The starting design is an antibody Fv set against a bacterial HIT domain-containing protein. Its light chain lies across a helical face of the target, while its heavy chain reaches a loop near the C-terminus.

Target: MTFQLHPRLQQDCIVLGNLPLCQVLMIKEDIGPWLILVPRIADLKEIHHMTDEQQVQFIKESSAVAQLLEDNFTPDKINIGALGNLVPQLHIHHIARFTTDCAWPGPVWGNTNGVIREQSDLLYLIEKLREKLSTLLGFKQ

Starting design: VH: QVQLQQPGTDLVKPGASVKLSCKASGYDDDDIDIHWVKQRPGQGLEWIGNIDLEDGSTNQNEKFKNKATLTVDKSSSTAYMHLSSLTSEDSAVYYCAIITLDASYWGQGTTLTVSS VL: DIVMTQSQKFMSTSVGDRVSVTCKASQNIIFHLAWYQQKPGQSPKALIYSADVRSSGVPDRFTGSGSGTDFTLTISDVQSEDLTEYFCEQLLKLPLTFGGGTKLEIK

Predicted starting complex, target first:
Amino acid sequence: MTFQLHPRLQQDCIVLGNLPLCQVLMIKEDIGPWLILVPRIADLKEIHHMTDEQQVQFIKESSAVAQLLEDNFTPDKINIGALGNLVPQLHIHHIARFTTDCAWPGPVWGNTNGVIREQSDLLYLIEKLREKLSTLLGFKQ
Amino acid sequence: QVQLQQPGTDLVKPGASVKLSCKASGYDDDDIDIHWVKQRPGQGLEWIGNIDLEDGSTNQNEKFKNKATLTVDKSSSTAYMHLSSLTSEDSAVYYCAIITLDASYWGQGTTLTVSS
Amino acid sequence: DIVMTQSQKFMSTSVGDRVSVTCKASQNIIFHLAWYQQKPGQSPKALIYSADVRSSGVPDRFTGSGSGTDFTLTISDVQSEDLTEYFCEQLLKLPLTFGGGTKLEIK
């Protein structure tokens, strides 16, 4: 089977590009930045279903993205999680959190107001994130 | 077994240009980047840039953007680096390499001598 | 650019000794660090990747350690063929950058 991004992720997110294993998405909501890594493996639902080599590659890509968020946005914390009850395709959230954000100190799931970023702010953030992601080894737009 | 084949030496005059080659074989991944690295005698390694063997997209060190141009020939799995306006500062060993987060494969290097 | 610093350009040692080569990154690179050995006239050979994972075929006497900004390559029971040059490289962010090298010499 060929990897295909789940329709709900396609609808709700912007594809920023691909790392060697993961497709990198951005959430449109006005919180974060909020990135999602999706390992480009067909029919994948869980981290432990990947091979050992794939799991190691995932963590290398995850850590590089987390460091990118830390270096460029100076968040108070990075939240990382995989919640696949509604979208079973494995997708791992990487969220820059600030003590001032609307969901602090709770998780973002179920605790945001759903506000989409203004178009100009969204385009700026997309451009900035793609520029920074392009400095990671193996990233392709 | 990944292999990168480079010519061993090249001798050129100042002001000329040269096109260095790197033929890749033994790989089975569609998404292979060829990296170019410069090493002057008795000095460390400098990353010049990389190029995707499949689609020719590049990332290049700003230091070398006016010196080096990277291209590929997809049909022969060969990456090229064109060096222009050569000076003695360009005399070095130039390596091509495949560099990933968990492995690297290096060519034997081409020793370029720019002699007046 | 991320600057990789190997503060010792030369280190003297003897066969059978333990020696440690250090490398410092100008910013946090997590564990995205490789160590290379380069013998005269040869291309670099990867010894360690991901800071502490030995490459295939590399003897057990080579070990890597560290994370963040401070990294160490330790060679136990130094052999005569180990008396050559070692470089670190960061792999987190382009441009890829290398340390200036540390040459091990006979005492």
């Amino acid at each position: 089977m060929t990897f295909q991004l789940h329709p709900r992720l396609q609808q709700d997110c912007i594809v920023l590009g691909n790392l060697p294993l993961c497709q990198v998405l951005m959430i449109k909501e006005d919180i974060g930045p909020w990135l999602i890594l999706v390992p480009r493996i067909a029919d994948l639902k869980e981290i432990h279903h990947m091979t050992d080599e794939q799991q190691v590659q995932f963590i290398k890509e995850s850590s590089a993205v987390a460091q990118l968020l830390e270096d460029n946005f100076t968040p108070d914390k990075i939240n990382i999680g995989a919640l696949g009850n509604l979208v079973p395709q494995l997708h791992i959230h990487h969220i820059a959190r600030f003590t001032t954000d609307c969901a602090w100190p709770g998780p973002v799931w179920g605790n945001t107001n759903g506000v989409i970023r203004e178009q100009s702010d969204l385009l700026y953030l997309i451009e900035k994130l793609r520029e920074k992601l392009s400095t990671l080894l193996g990233f392709k737009q | 077994q990944v292999q990168l084949q480079q010519p061993g030496t090249d001798l050129v005059k100042p002001g000329a240009s040269v096109k260095l080659s790197c033929k890749a074989s033994g790989y089975d991944d569609d998404d292979i980047d060829i990296h170019w690295v410069k090493q002057r005698p008795g000095q460390g390694l400098e990353w010049i840039g990389n190029i995707d063997l499949e689609d020719g997209s590049t990332n290049q060190n700003e230091k070398f953007k006016n010196k080096a141009t990277l291209t590929v020939d997809k049909s022969s799995s060969t990456a090229y680096m064109h060096l222009s306006s050569l000076t003695s500062e360009d005399s070095a060993v130039y390596y091509c390499a495949i560099i990933t987060l968990d492995a690297s494969y290096w060519g034997q290097g081409t020793t370029l001598t720019v002699s007046s | 650019d991320i600057v990789m610093t190997q503060s010792q350009k030369f280190m003297s040692t003897s066969v059978g000794d333990r020696v440690s080569v250090t490398c410092k990154a100008s910013q946090n690179i997590i564990f995205h660090l490789a160590w290379y050995q380069q013998k005269p006239g040869q291309s670099p050979k990867a010894l360690i990747y991901s800071a502490d994972v030995r490459s295939s075929g590399v003897p057990d006497r080579f070990t890597g350690s560290g994370s963040g900004t401070d990294f160490t390559l330790t060679i136990s029971d130094v052999q005569s063929e180990d008396l050559t040059e070692y470089f670190c490289e960061q792999l987190l962010k382009l441009p890829l950058t290398f340390g200036g090298g540390t040459k091990l010499e006979i005492k």

All effects on binding described here are estimated from modeled structures, and none has been tested experimentally. Binder residues carry H: or L: for heavy or light chain, and target residues have no prefix. Numbering runs sequentially along each chain.

On the helical face, L:N28, L:I30, L:F31 and L:H32 of CDR-L1 cover K60, S63 and Q67, and L:S50 hydrogen-bonds to K60. In CDR-L3, L:L92 rests on A64, L:K93 forms a salt bridge with D71, and L:L94 pairs backbone to backbone with T135. H:L101 lies against K60 and L137, while H:D31, H:D33 and H:D52 form salt bridges with K140. This is our first template, the best design so far, on which each substitution is made.

## Design 1: H:D31N

Binding with H:D31N is predicted to hold. The CDR-H1 salt bridge to K140 becomes a hydrogen bond, and L:N28 loses its hydrogen bond to Q67. The remaining aspartates may supply enough charge for the lysine. With no gain, the template stays.

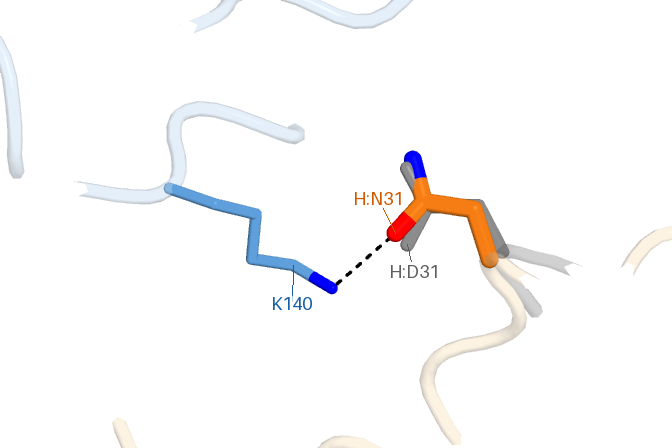
H:D31N beside K140, with the old side chain in gray, the new one in orange and the target in blue. These views use one predicted model apiece and draw its polar contacts as dashes; the description keeps to bonds found in a majority of the models.

## Design 2: L:L91W

The L:L91W variant is expected to lose a great deal of affinity. This CDR-L3 leucine only grazes L137, yet with tryptophan the binder cannot be placed reliably. There may be no room for such a large ring, and leucine is retained.

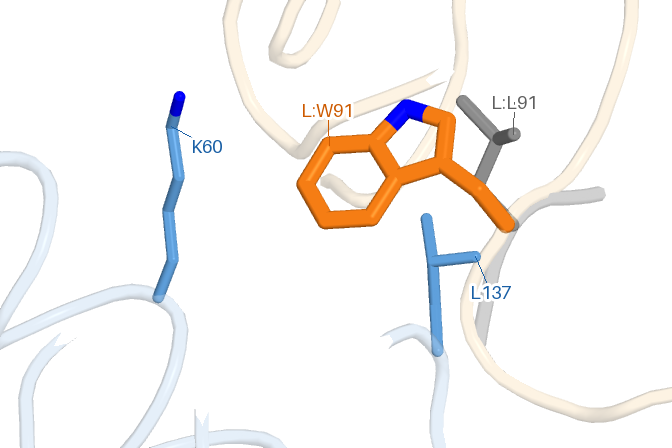
L:L91W with target residues K60 and L137.

## Design 3: H:I99A

H:I99A makes the modeled binding much worse and is dropped. The CDR-H3 isoleucine brushes L137, whereas alanine makes no lasting contact. Nearby, H:L101 leaves K60 and L137 for Q57, and L:F31 picks up I59. The isoleucine probably braces the loop, holding H:L101 in place.

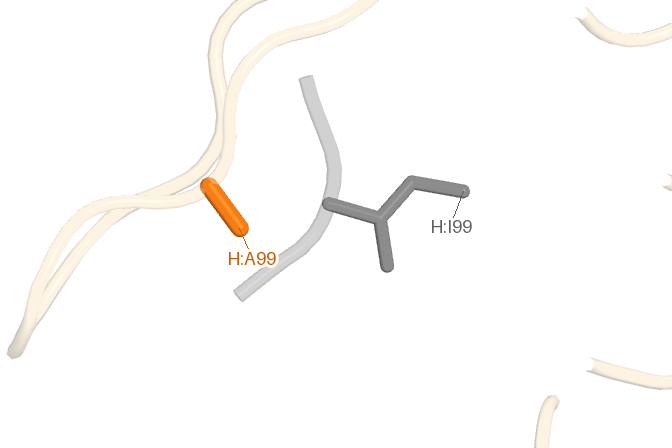
H:I99A, with no target residue close enough to draw.

## Design 4: L:N28S

Predicted affinity after L:N28S is maintained. Asparagine lies against Q67 and hydrogen-bonds to it, while the shorter serine hardly reaches it. That contact appears to be worth little, and the template is unchanged.

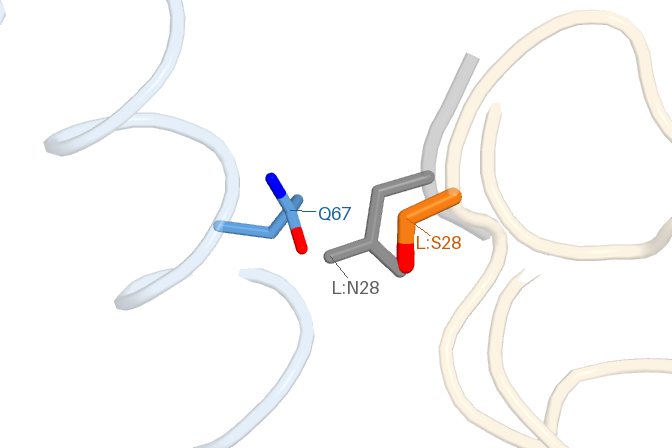
L:N28S with target residue Q67.

## Design 5: L:L96N

Binding with L:L96N is computed to worsen sharply. This CDR-L3 leucine has only a glancing contact with L137, but the asparagine variant finds no dependable pose. The side chains are similar in size, which suggests that hydrophobic character matters here. Leucine stays.

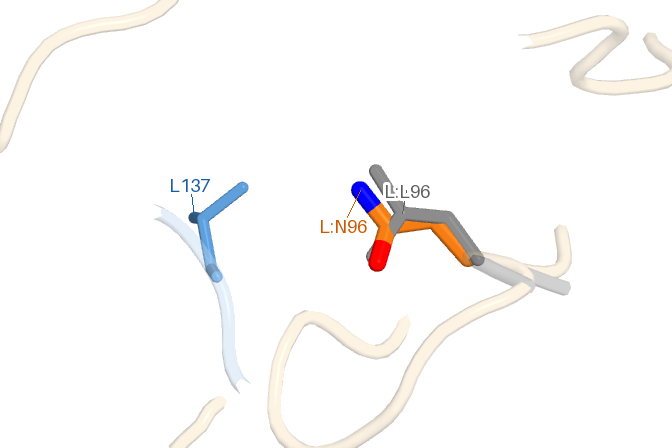
L:L96N with target residue L137.

## Design 6: H:D102I

The H:D102I variant is predicted to lose affinity and is set aside. Isoleucine presses against K60, which the CDR-H3 aspartate only skimmed, and L:N28 lets go of Q67. The added packing may not repay the loss of a negative charge near the lysine.

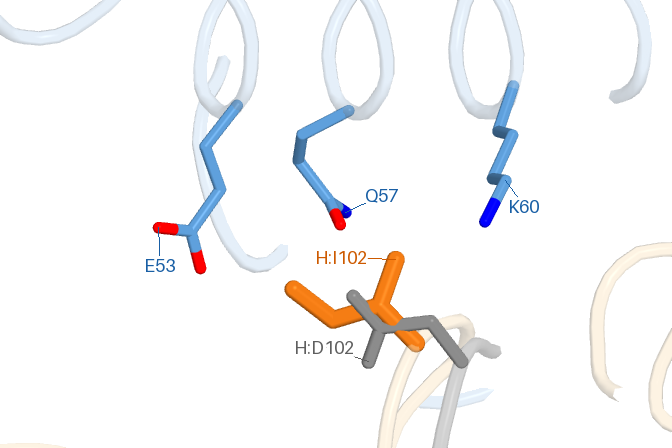
H:D102I with target residues E53, Q57 and K60.

## Design 7: H:D52N

H:D52N makes the predicted binding weaker. The CDR-H2 residue still lies against K140 but loses its salt bridge, and the L:N28 hydrogen bond to Q67 goes too. The same exchange is tolerated at H:D31, so H:D52 seems to hold the more important charge. It remains aspartate.

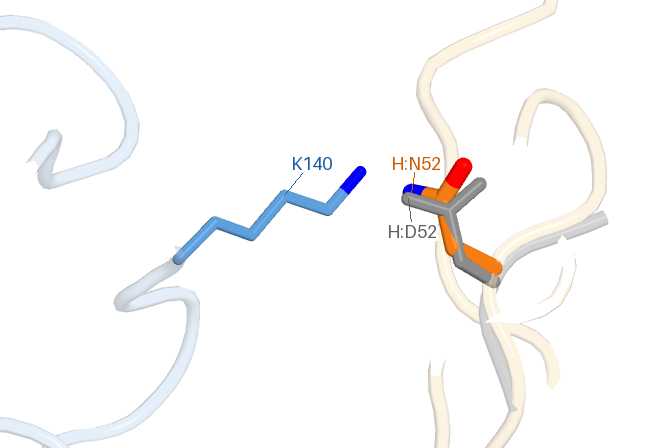
H:D52N with target residue K140.

## Design 8: L:F31Y

Modeled affinity after L:F31Y stays level with the template. The ring keeps its contact with K60 and trades packing against S63 for a hydrogen bond, while L:H32 loses its own bond to S63. This looks like an even exchange, and it is not carried forward.

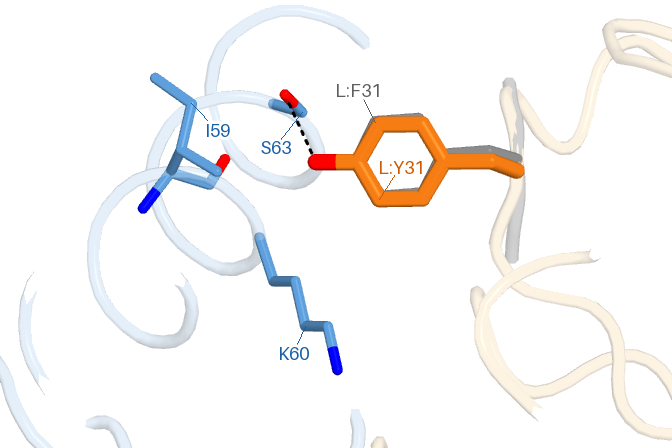
L:F31Y with target residues I59, K60 and S63.

## Design 9: H:T100S

Binding with H:T100S is expected to hold. Threonine and serine both just brush L137 from CDR-H3, so threonine's extra methyl group apparently contributes little. The template stands.

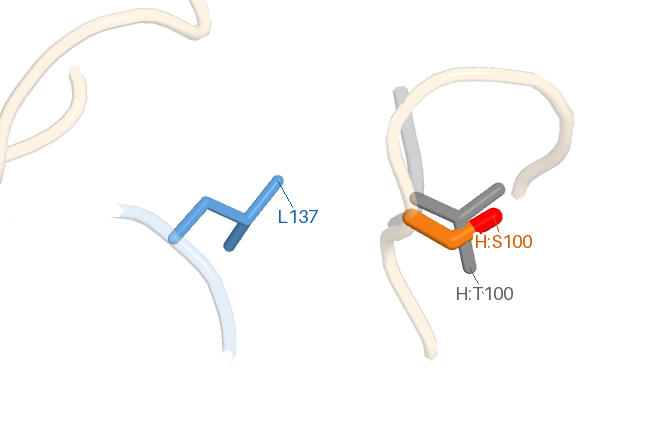
H:T100S with target residue L137.

## Design 10: H:L101I

The H:L101I variant is predicted to keep the template's affinity. Isoleucine stays on K60 but contacts Q57 in place of L137. Either hydrophobic shape seems to serve, and leucine is kept.

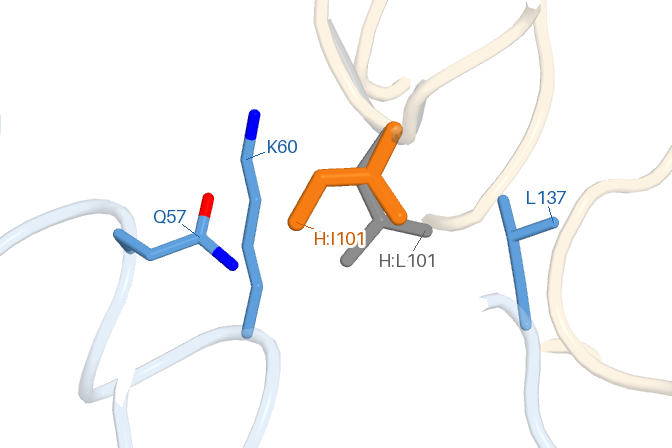
H:L101I with target residues Q57, K60 and L137.

## Design 11: L:K93Y

L:K93Y makes the computed binding much stronger. Lysine offered a salt bridge to D71 and a contact with T135. Tyrosine settles against L68, D71, T135 and L136, hydrogen-bonding to D71 and the backbone of L68, although L:N28 loses its bond to Q67.

A ring tipped with a hydroxyl plausibly suits this mixed site, covering the leucines while still giving the aspartate a partner. This design becomes the template.

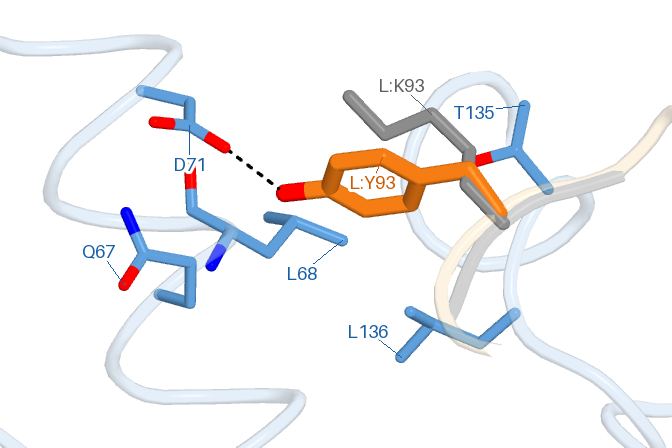
L:K93Y with target residues Q67, L68, D71, T135 and L136.

## Design 12: H:D31N

Predicted affinity after H:D31N, now made on the new template, is maintained. Here the aspartate only grazes K140, and asparagine has no stable contact, which again suggests a minor role for this position. The substitution is not adopted.

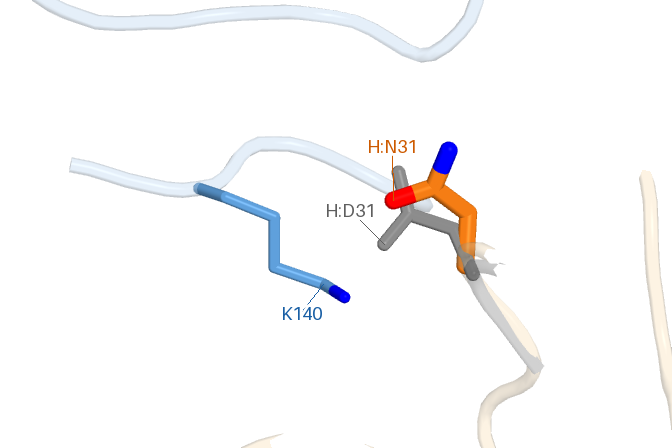
H:D31N with target residue K140.

## Design 13: L:H32F

Binding with L:H32F is predicted to improve. Phenylalanine keeps the contact with K60, gives up histidine's hydrogen bond to S63 and reaches A64. Elsewhere, L:N28 slips off Q67 and L:Y93 off T135. A nonpolar ring probably matches the alanine methyl and the lysine's hydrocarbon stem better. L:H32F joins L:K93Y in the template.

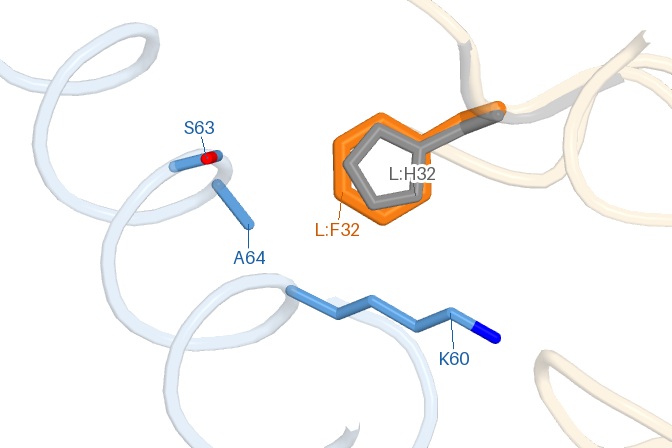
L:H32F with target residues K60, S63 and A64.

## Design 14: L:L92Y

The L:L92Y variant is expected to lose affinity heavily. Tyrosine keeps leucine's contact with A64, adds Q67 and hydrogen-bonds to D71, but L:Y93 loses its packing against L68 and D71. The new ring seems to crowd a more valuable neighbor, so leucine stays.

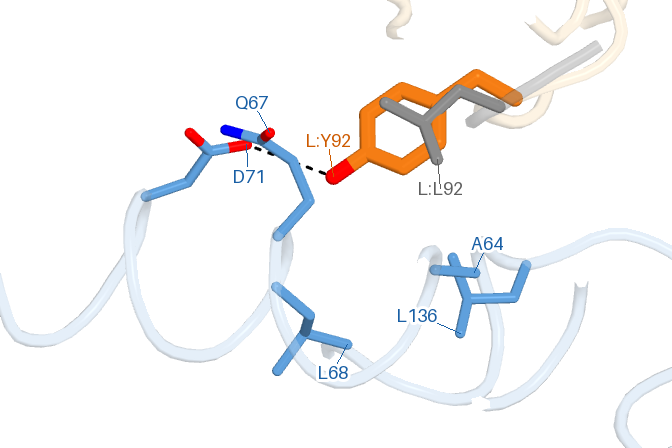
L:L92Y with target residues A64, Q67, L68, D71 and L136.

## Design 15: L:Y93L

L:Y93L makes the modeled binding worse. Leucine rests only on T135, giving up the packing against L68, D71 and L136 and the hydrogen bond to D71. Hydrophobicity alone does not appear to replace tyrosine's reach and hydroxyl, and tyrosine is retained.

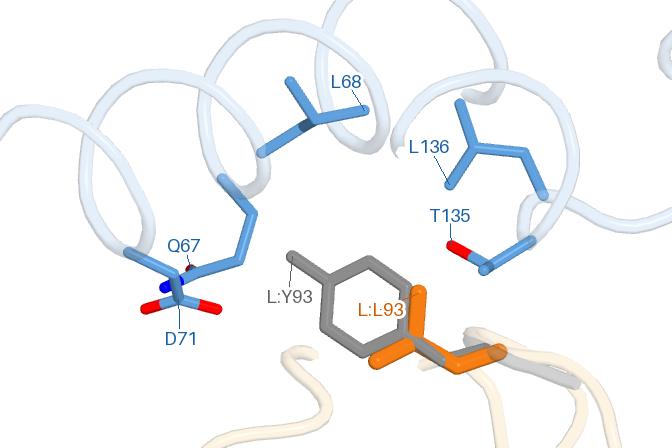
L:Y93L with target residues Q67, L68, D71, T135 and L136.

## Design 16: L:I30E

Predicted affinity after L:I30E falls steeply. Isoleucine sat against S63 and Q67. With glutamate the binder takes a different pose, in which this residue contacts I14 and forms a salt bridge with K28. A charge may be poorly tolerated in the original, snug position. The substitution is discarded.

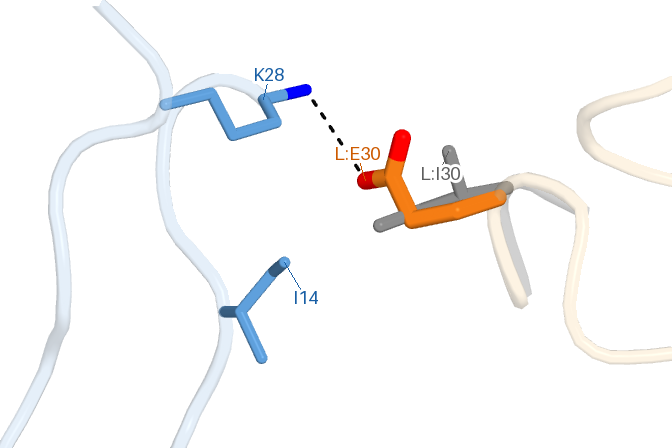
L:I30E with target residues I14 and K28, the old binder laid onto the new pose.

## The final design

The best design is design 13, which carries L:H32F/L:K93Y. It is predicted to bind far better than the starting design, and its interface is modeled with confidence.

Final design: VH: QVQLQQPGTDLVKPGASVKLSCKASGYDDDDIDIHWVKQRPGQGLEWIGNIDLEDGSTNQNEKFKNKATLTVDKSSSTAYMHLSSLTSEDSAVYYCAIITLDASYWGQGTTLTVSS VL: DIVMTQSQKFMSTSVGDRVSVTCKASQNIIFFLAWYQQKPGQSPKALIYSADVRSSGVPDRFTGSGSGTDFTLTISDVQSEDLTEYFCEQLLYLPLTFGGGTKLEIK

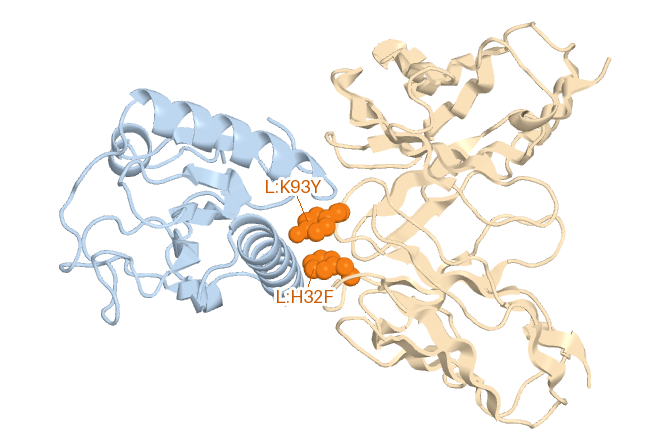
The whole final complex, with the target in pale blue, the binder in pale orange and the L:H32F/L:K93Y side chains as orange spheres.

## What this target wants

Along the helical face, the predictions favor nonpolar and aromatic side chains: L:I30, L:F31, L:F32 and L:L92 over K60, S63, A64 and Q67. The largest predicted gain comes from L:Y93, which spans L68 and L136 while hydrogen-bonding to D71. The hydrogen bonds from L:S50 to K60 and from the L:L94 backbone to T135 persist, though neither position was varied.

Near the target's loop, the predictions favor keeping the aliphatic H:I99, L:L91 and L:L96, however slight their contact with L137 looks, with leucine or isoleucine at H:101. They also favor acidic residues by the lysines, especially H:D52 at K140 and H:D102 near K60. Conservative substitutions at H:D31, H:T100, L:N28 and L:F31 make little difference.

The changes to avoid, according to the models, are large rings at L:91 or L:92, polar or charged replacements for L:L96 or L:I30, trimming H:I99, and neutralizing H:D52 or H:D102.